# An antibody Fv against a bacterial peptidoglycan binding-like domain

The antibody covered a surface formed by two helices and neighboring loops of a bacterial peptidoglycan binding-like domain-containing protein. There, small residues and phenylalanines lay among long, charged side chains. All structures and binding outcomes described here were computational estimates, and none was measured.

Target sequence: MSAYEHNSDKFGYLNLEDFEHVQKALSELGFDPGKIDGKDGPNTQKAVREFQASASIKIDGIVGPQTRQSLVEELDRRSQDEAAS

Starting Fv, with each chain numbered sequentially: VH: EVQLVESGGVVVQPGGSLRLSCAASGFTIGKHNMSWVRQAPGKGLEWVSLITVVLGKTYYADSVKGRFTISRDNSKNSLYLQMSSLRAEDTALYYCASTKYYQKDGELVEEEVWGKGTTVTVSS VL: DIQMTQSPSSLSASVGDRVTITCQASQVIEKRLNWYQQKPGKAPKLLIYDASILATGVPSRFSGSGSGTDFTFTISSLQPEDIATYYCQQMFDIPRTFGPGTKVDIK

Structure prediction before any mutation:
Amino acid sequence: MSAYEHNSDKFGYLNLEDFEHVQKALSELGFDPGKIDGKDGPNTQKAVREFQASASIKIDGIVGPQTRQSLVEELDRRSQDEAAS
Amino acid sequence: EVQLVESGGVVVQPGGSLRLSCAASGFTIGKHNMSWVRQAPGKGLEWVSLITVVLGKTYYADSVKGRFTISRDNSKNSLYLQMSSLRAEDTALYYCASTKYYQKDGELVEEEVWGKGTTVTVSS
Amino acid sequence: DIQMTQSPSSLSASVGDRVTITCQASQVIEKRLNWYQQKPGKAPKLLIYDASILATGVPSRFSGSGSGTDFTFTISSLQPEDIATYYCQQMFDIPRTFGPGTKVDIK
């Protein structure tokens, strides 16, 4: 898989190089990005900051490599945690 | 009502082990970053450990790294600190704290909840 | 580790006075600084986060400012219930280091 791809029964296929898929990932993880339209608007930037704060990574509202990787890792973790419990 | 209650603090001998618990009520612990902070008698606050809500990553102060383990059990809505190889300098009141991030009126808000602490005394 | 210092270590002031406490980080921490109040025998209480943002329910006489390495906490009009020790904490890096505290008393 590429570094920013996720595939699971719970969340489906997501490639976080696609910004619309970033918004979908945020929404699935409980971080409301507003409209899922592939545009980096104010609501998406706020959702990104909330995610970054909750992951204890730099809170800058910017979807860079670290944020994309963290989103994929969290999707992976949540798709596996249900099975492990 | 939102509350954190620590327990498990006792007198223990140097080199001993002890597990602290922190039970949350009024909110879901799995949606918060959780920390342990300690305060030695008559001293200031010292950050000890953090477990993140996203990724579940754990972090430790150098003074406790390798000896303390933070963990979370979402089914019991509880945070733990497993302590081993205890030293006299670990004697302190241990606080459990939570940090919640959410949106209000377009702004990212930070809220914290602290327990009342549980006392660990490491003494011969 | 980022070291935090506070000045003064203690102060005594009259009711109604303006009180100023400073906090300095050994490295740039942007605005990632919190201020806490700890009254005797109580848990710390978050007053200010991100250097200047008042936490929910905190009286407006408390304020904070600064960015980078130098930060200021102000009580605009000291009240009897403000007797406490005040701590800064940097939230920029691990470990989340606290300052040594400033004890505030009433004359």

Initially, heavy-chain CDR-H2 lay across both target helices, with its V54 against target F31, F51, S54, A55 and E74. CDR-H3 followed the helix bearing target K46 to A53, while the light chain reached target S56 and K58. Each step was made on the best design so far and compared with it.

## Heavy-chain V54T and light-chain R32K

Heavy-chain V54T with light-chain R32K gave a much poorer predicted binder. The variant could not be placed reliably on the target. Threonine has valine's shape but trades a methyl for a hydroxyl, which may have been costly beside target F31 and F51. The light-chain arginine had only grazed target I59.

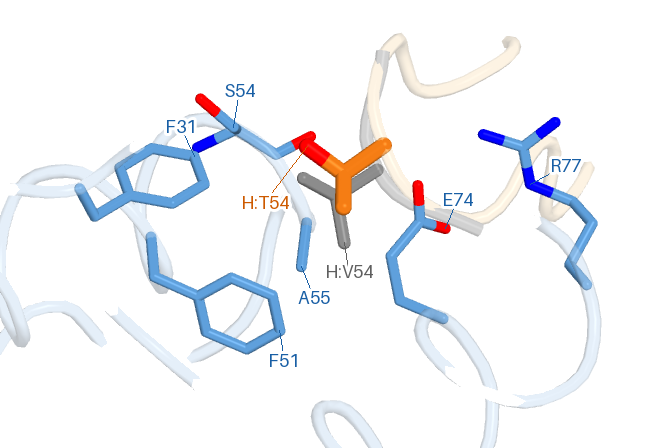
Heavy-chain V54T near target F31, F51, S54 and A55, with the old side chain gray, the new one orange and target residues blue. Here and below, any dashes link polar atoms that lie close in one sampled model; the discussion ignores those that don't recur across predictions.

## Heavy-chain V54H and Q103Y

With heavy-chain V54H and Q103Y, computed binding went down sharply. No dependable complex emerged. Histidine brought a larger, polar ring to valine's site, while tyrosine replaced a glutamine that had hydrogen-bonded to the backbone of target K46. Either ring might have fitted badly.

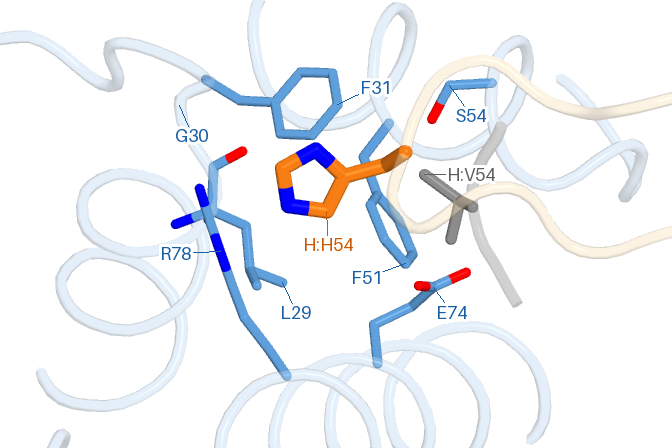
Heavy-chain V54H with target F31, F51, S54 and E74.

## Heavy-chain V53Y, V54Y and L108W

Combining heavy-chain V53Y, V54Y and L108W was computed to be highly unfavorable. The binding arrangement became uncertain. Both valines had made backbone hydrogen bonds with target S54, and the leucine had rested on target R49 and E50. Bulky aromatics may have prevented so close an approach.

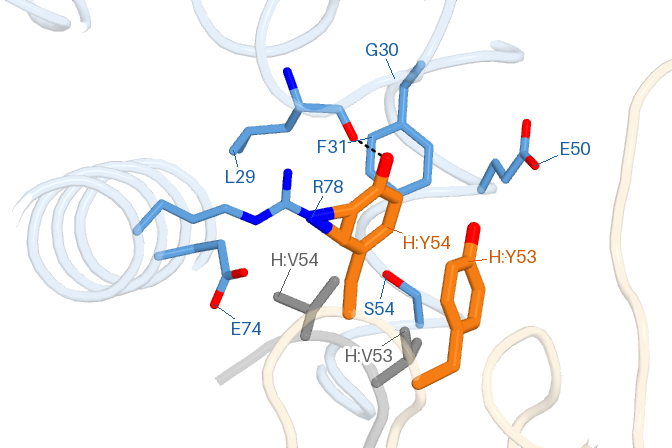
Heavy-chain V54Y and V53Y with target F31, E50, S54 and E74.

## Heavy-chain G56L and Q103V, light-chain A55Q

Heavy-chain G56L and Q103V with light-chain A55Q made a better predicted binder, and all were kept. Heavy-chain L56 lay against target R77, which glycine had hardly reached. Heavy-chain V103 gave up glutamine's hydrogen bond but packed against target K46 and R49, and its backbone bonded to target E50. Arginine and lysine have nonpolar stems, which plausibly suited both new side chains. Light-chain position 55 stayed out of steady contact.

Elsewhere, heavy-chain G106 gained a backbone hydrogen bond to target R49, heavy-chain L108 exchanged target E50 for I59, and heavy-chain V53 lost its bond to target R77.

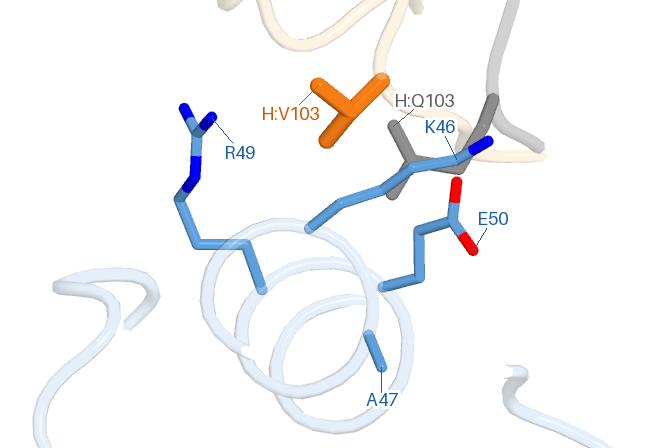
Heavy-chain Q103V with target K46, A47, R49 and E50.

## Heavy-chain N33D and L55F

The variant carrying heavy-chain N33D and L55F was far inferior by the score. Its position on the target was unresolved. Asparagine had hydrogen-bonded to target S56 and the A53 backbone, and aspartate cannot donate to a backbone carbonyl. Leucine had fitted against target S70, E73 and E74, where a rigid ring may have been awkward.

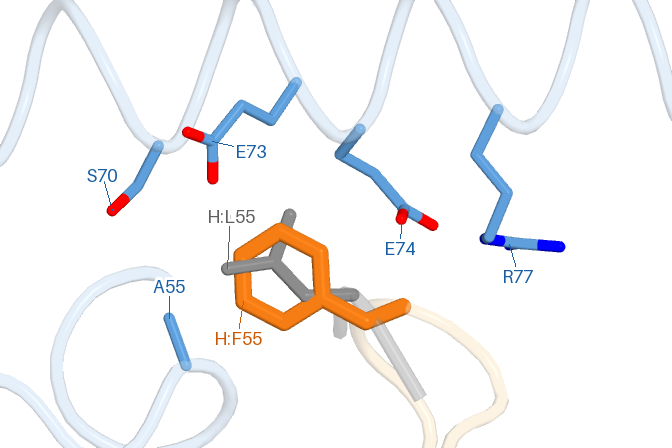
Heavy-chain L55F with target S70, E73, E74 and R77.

## Heavy-chain G30S and L56F

Computed binding went up with heavy-chain G30S and L56F, and this became the best design so far. Phenylalanine took over leucine's contact with target R77, perhaps benefiting from the attraction between an aromatic ring and a cation. Neither glycine nor serine engaged the target steadily, although an indirect contribution remained possible.

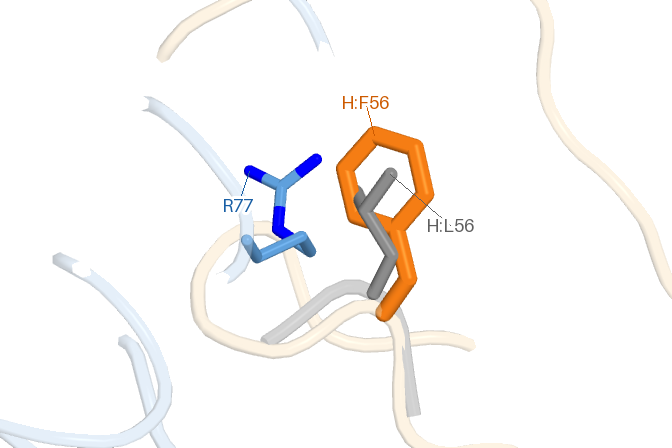
Heavy-chain L56F beside target R77.

## Heavy-chain N33L

On its own, heavy-chain N33L produced a much better predicted binder and was carried forward. Asparagine had bonded to the backbone of target A53 and packed against target S54, whereas leucine only brushed these residues and target S56.

New interactions appeared elsewhere: a salt bridge from heavy-chain K57 to target E73, a backbone hydrogen bond from heavy-chain V103 to target K46, and a restored backbone bond between heavy-chain V53 and target S54. Removing the polar amide may have let the surrounding loops settle more closely.

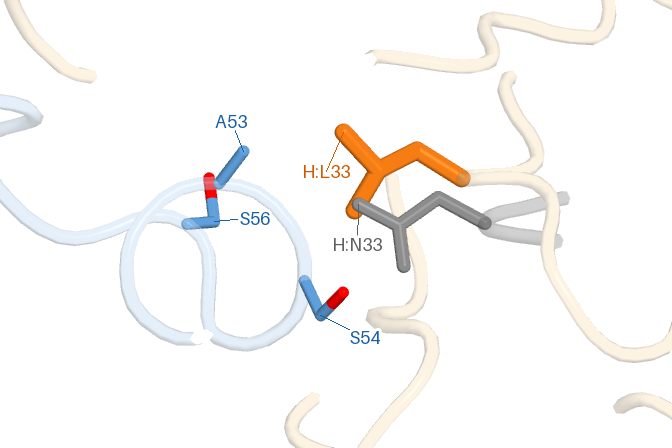
Heavy-chain N33L with target A53, S54 and S56.

## Heavy-chain V54I and light-chain E30W

Pairing heavy-chain V54I with light-chain E30W was computed to be strongly unfavorable. Isoleucine retained valine's contacts, but tryptophan lost glutamate's salt bridge to target K58 and found no lasting partner. The missing charge pair was the visible explanation, though crowding by isoleucine could not be excluded.

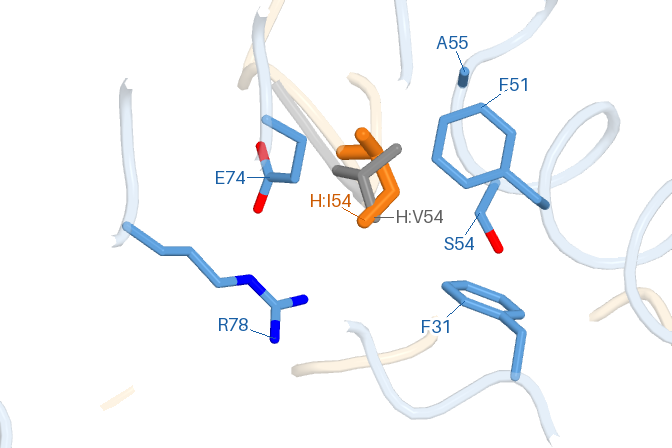
Heavy-chain V54I with target F31, F51, S54, A55 and E74.

## Heavy-chain Y102P, G106S and E107D

After heavy-chain Y102P, G106S and E107D, computed binding went down steeply. The model offered no trustworthy placement. Tyrosine and glutamate had only skimmed target E50 and R49, respectively, while glycine's backbone had bonded to target R49. Adding proline and removing glycine both restrict a backbone, so CDR-H3 may have changed shape.

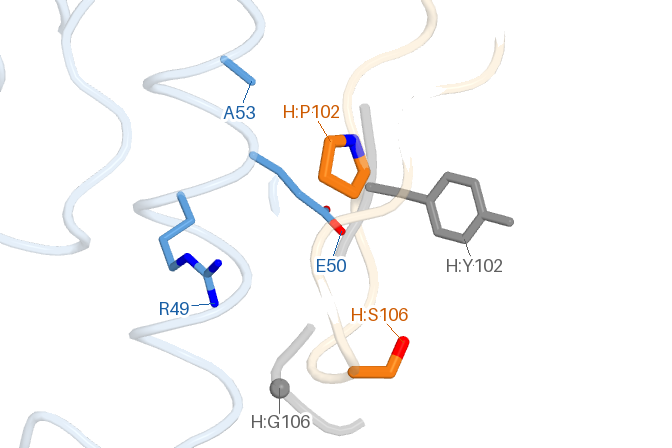
Heavy-chain G106S and Y102P, overlaid on the earlier design's pose, with target R49, E50 and A53.

## Heavy-chain V53I, V54T and Y102V

Heavy-chain V53I, V54T and Y102V together yielded a far poorer predicted binder. Isoleucine preserved the contacts with target S54, and position 102 remained marginal to target E50. Threonine added hydrogen bonds to target S54 and A55 but no longer packed against A55. Those bonds may not have repaid the cost of removing water from a hydroxyl near the target's phenylalanines.

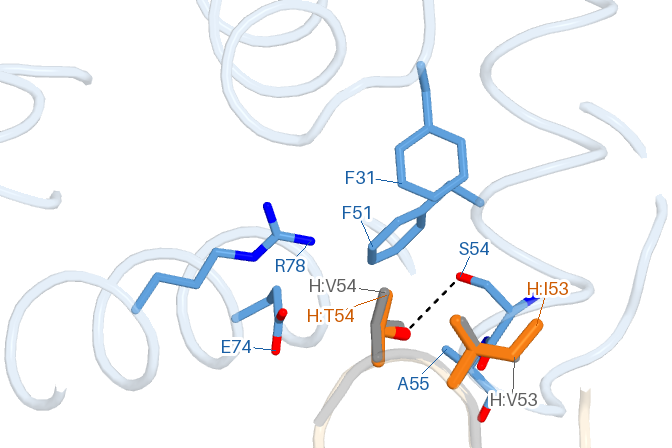
Heavy-chain V54T and V53I with target F31, F51, S54 and A55.

## Heavy-chain Y102H

Heavy-chain Y102H left computed binding essentially unchanged and was not kept. Both rings made only glancing contact with target E50, suggesting that little depended on tyrosine in particular.

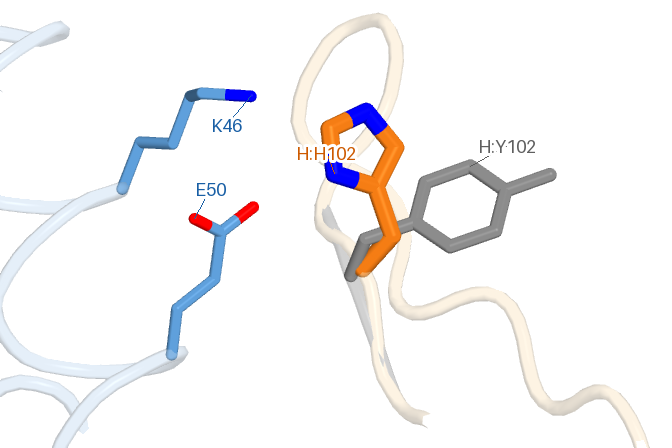
Heavy-chain Y102H with target K46 and E50.

## Heavy-chain L50I

The heavy-chain L50I substitution was computed to be about neutral, so leucine stayed. The two isomers offered similar nonpolar bulk, and each lay just within reach of target S56.

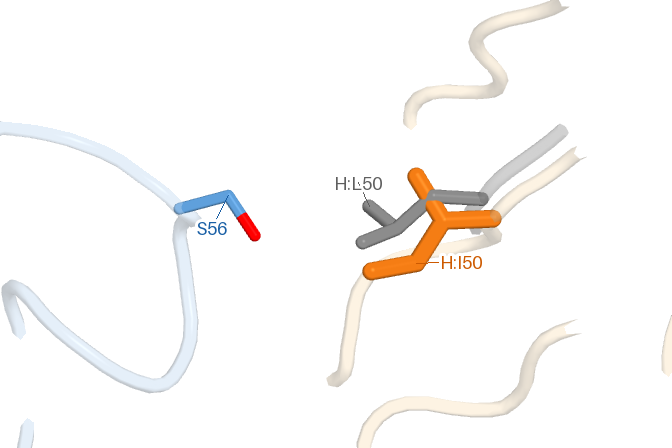
Heavy-chain L50I beside target S56.

## Heavy-chain V103N and L108K

With heavy-chain V103N and L108K, the design was greatly inferior by the score. It had no well-defined bound position. Valine had packed along target K46, R49 and E50, and leucine against target I59. Both replacements were more polar, and lysine might also have been repelled by nearby target R49.

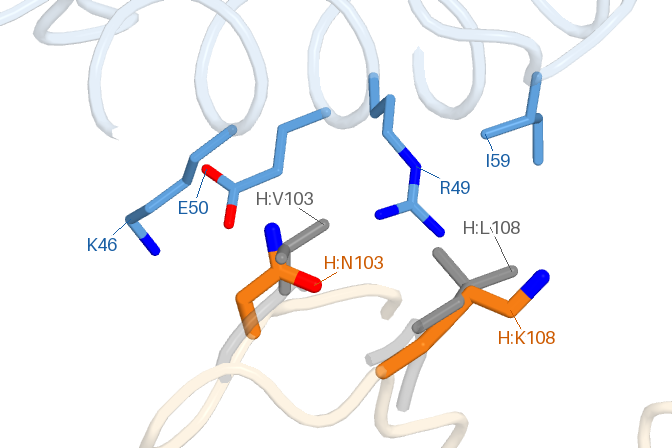
Heavy-chain V103N and L108K, overlaid on the earlier design's pose, with target K46, R49, E50 and I59.

## Heavy-chain F56N, Y101K and Y102L

Introducing heavy-chain F56N, Y101K and Y102L sent computed binding far down. The complex could not be modelled with confidence. The substitutions removed the rings covering target R77 and A53, along with the one near target E50. Loss of nonpolar cover was a plausible cause, although no substitution could be singled out.

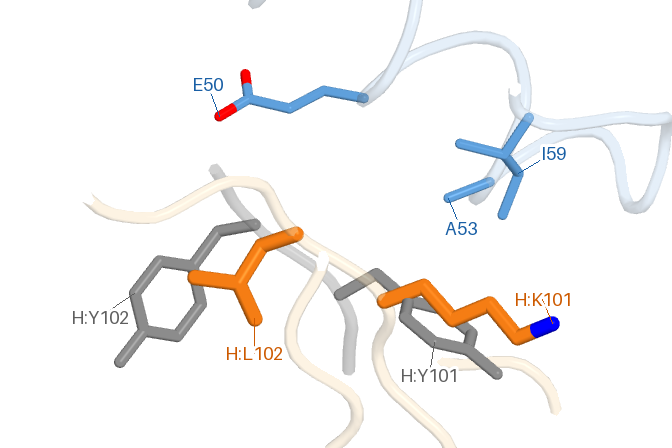
Heavy-chain Y101K and Y102L with target E50, A53 and I59.

## Heavy-chain Y102L and light-chain R32E

Heavy-chain Y102L plus light-chain R32E gave a poorer predicted binder. Leucine still grazed target E50, but glutamate lost arginine's faint contact with target I59. Heavy-chain V103 also lost its backbone bond to target K46, hinting at a small shift in CDR-H3 that either substitution might have caused.

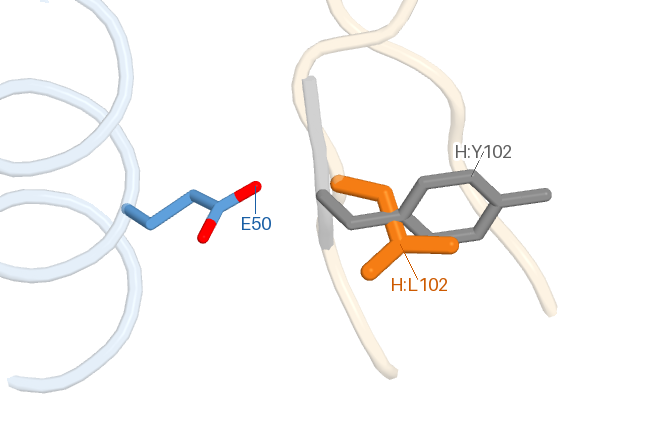
Heavy-chain Y102L beside target E50.

## Heavy-chain V53I and F56L, light-chain I94F

Heavy-chain V53I and F56L with light-chain I94F proved superior by the score, and all were retained. Heavy-chain I53 maintained the packing and backbone bond with target S54, and the returning L56 still covered target R77, so a ring was apparently not essential there. Light-chain F94 packed against target S56, which isoleucine had scarcely reached. That fuller contact may explain the gain, but it was not tested alone.

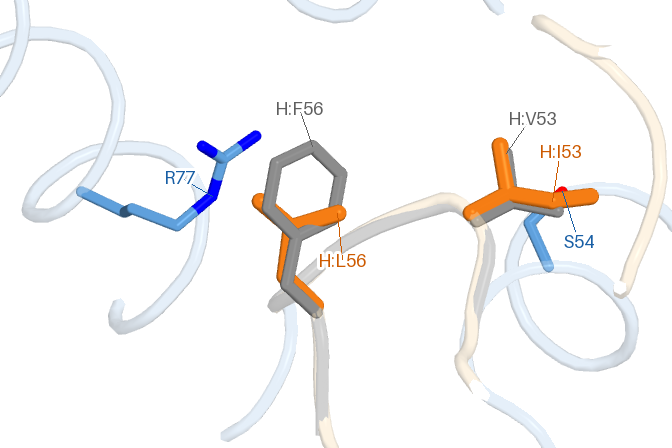
Heavy-chain V53I and F56L with target S54 and R77.

## Heavy-chain T52P and K57F, light-chain R96Y

The combination of heavy-chain T52P and K57F with light-chain R96Y was computed to be very unfavorable. Proline kept threonine's contact with target A55 and added target S56, but phenylalanine could not reproduce lysine's salt bridge to target E73. Tyrosine lost arginine's slight contact with target S56. The broken charge pair probably mattered, and proline may have strained CDR-H2.

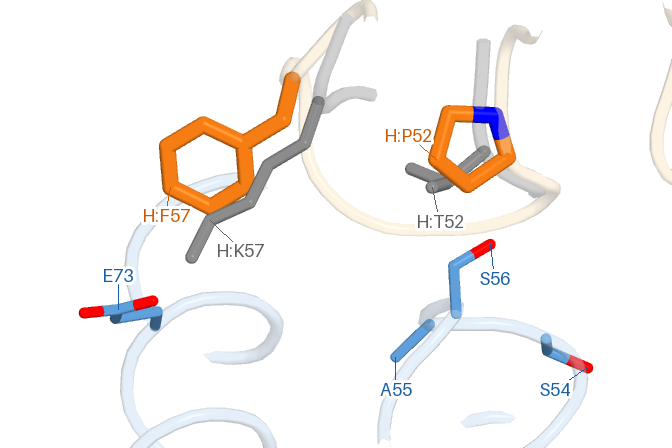
Heavy-chain T52P and K57F with target S54, A55, S56 and E73.

## Heavy-chain T52M, L56K and V103D

Heavy-chain T52M, L56K and V103D resulted in a much poorer predicted binder. No convincing docked arrangement remained. Methionine added length where threonine had met target A55, lysine put positive charge beside target R77, and aspartate replaced valine's nonpolar packing with a charge near target E50. Any of these could have disturbed the fit.

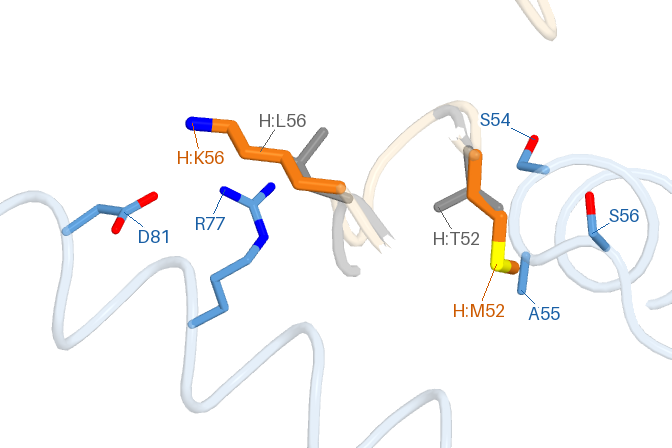
Heavy-chain T52M and L56K, overlaid on the earlier design's pose, with target A55, S56 and R77.

## The final design and the target's preferences

The best design overall carried heavy-chain G30S, N33L, V53I, G56L and Q103V, with light-chain A55Q and I94F. It was a far better predicted binder than the start, and its interface was modelled with confidence.

Final sequences: VH: EVQLVESGGVVVQPGGSLRLSCAASGFTISKHLMSWVRQAPGKGLEWVSLITIVLLKTYYADSVKGRFTISRDNSKNSLYLQMSSLRAEDTALYYCASTKYYVKDGELVEEEVWGKGTTVTVSS VL: DIQMTQSPSSLSASVGDRVTITCQASQVIEKRLNWYQQKPGKAPKLLIYDASILQTGVPSRFSGSGSGTDFTFTISSLQPEDIATYYCQQMFDFPRTFGPGTKVDIK

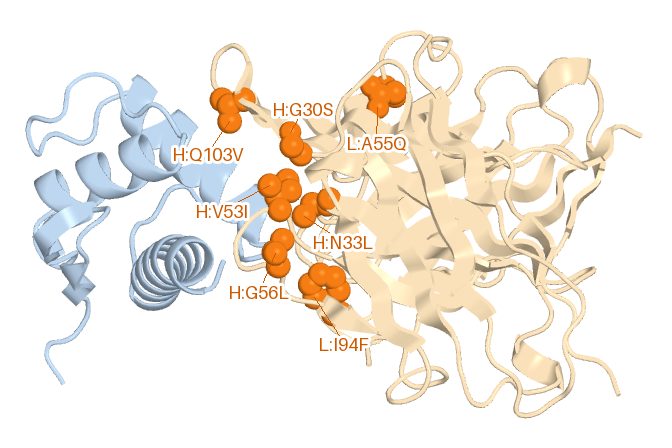
The final complex, with the target pale blue, the binder pale orange and side chains that differ from the start as orange spheres.

The predictions favored a largely nonpolar CDR-H2, held to target S54 by backbone hydrogen bonds from heavy-chain positions 53 and 54. Valine at heavy-chain 54 suited the patch around target F31 and F51. Every variant replacing it fared much worse, though each carried other substitutions. Heavy-chain T52 covered target A55, heavy-chain L55 lay along target S70, E73 and E74, and leucine or phenylalanine at heavy-chain 56 covered target R77. The clearest single preference was leucine over asparagine at heavy-chain 33.

In CDR-H3, the favored designs kept Y101 on target A53, V103 along target K46 and R49, a flexible G106 bonded to target R49, and L108 on target I59. Light-chain F94 added cover at target S56, while salt bridges joined heavy-chain K57 to target E73 and light-chain E30 to target K58.

The predictions argued against combinations that broke those salt bridges, placed large rings at heavy-chain 53 to 55, put proline in the contacting loops, or made the nonpolar contacts polar. Conservative substitutions at the marginal heavy-chain positions 50 and 102 offered no computed gain.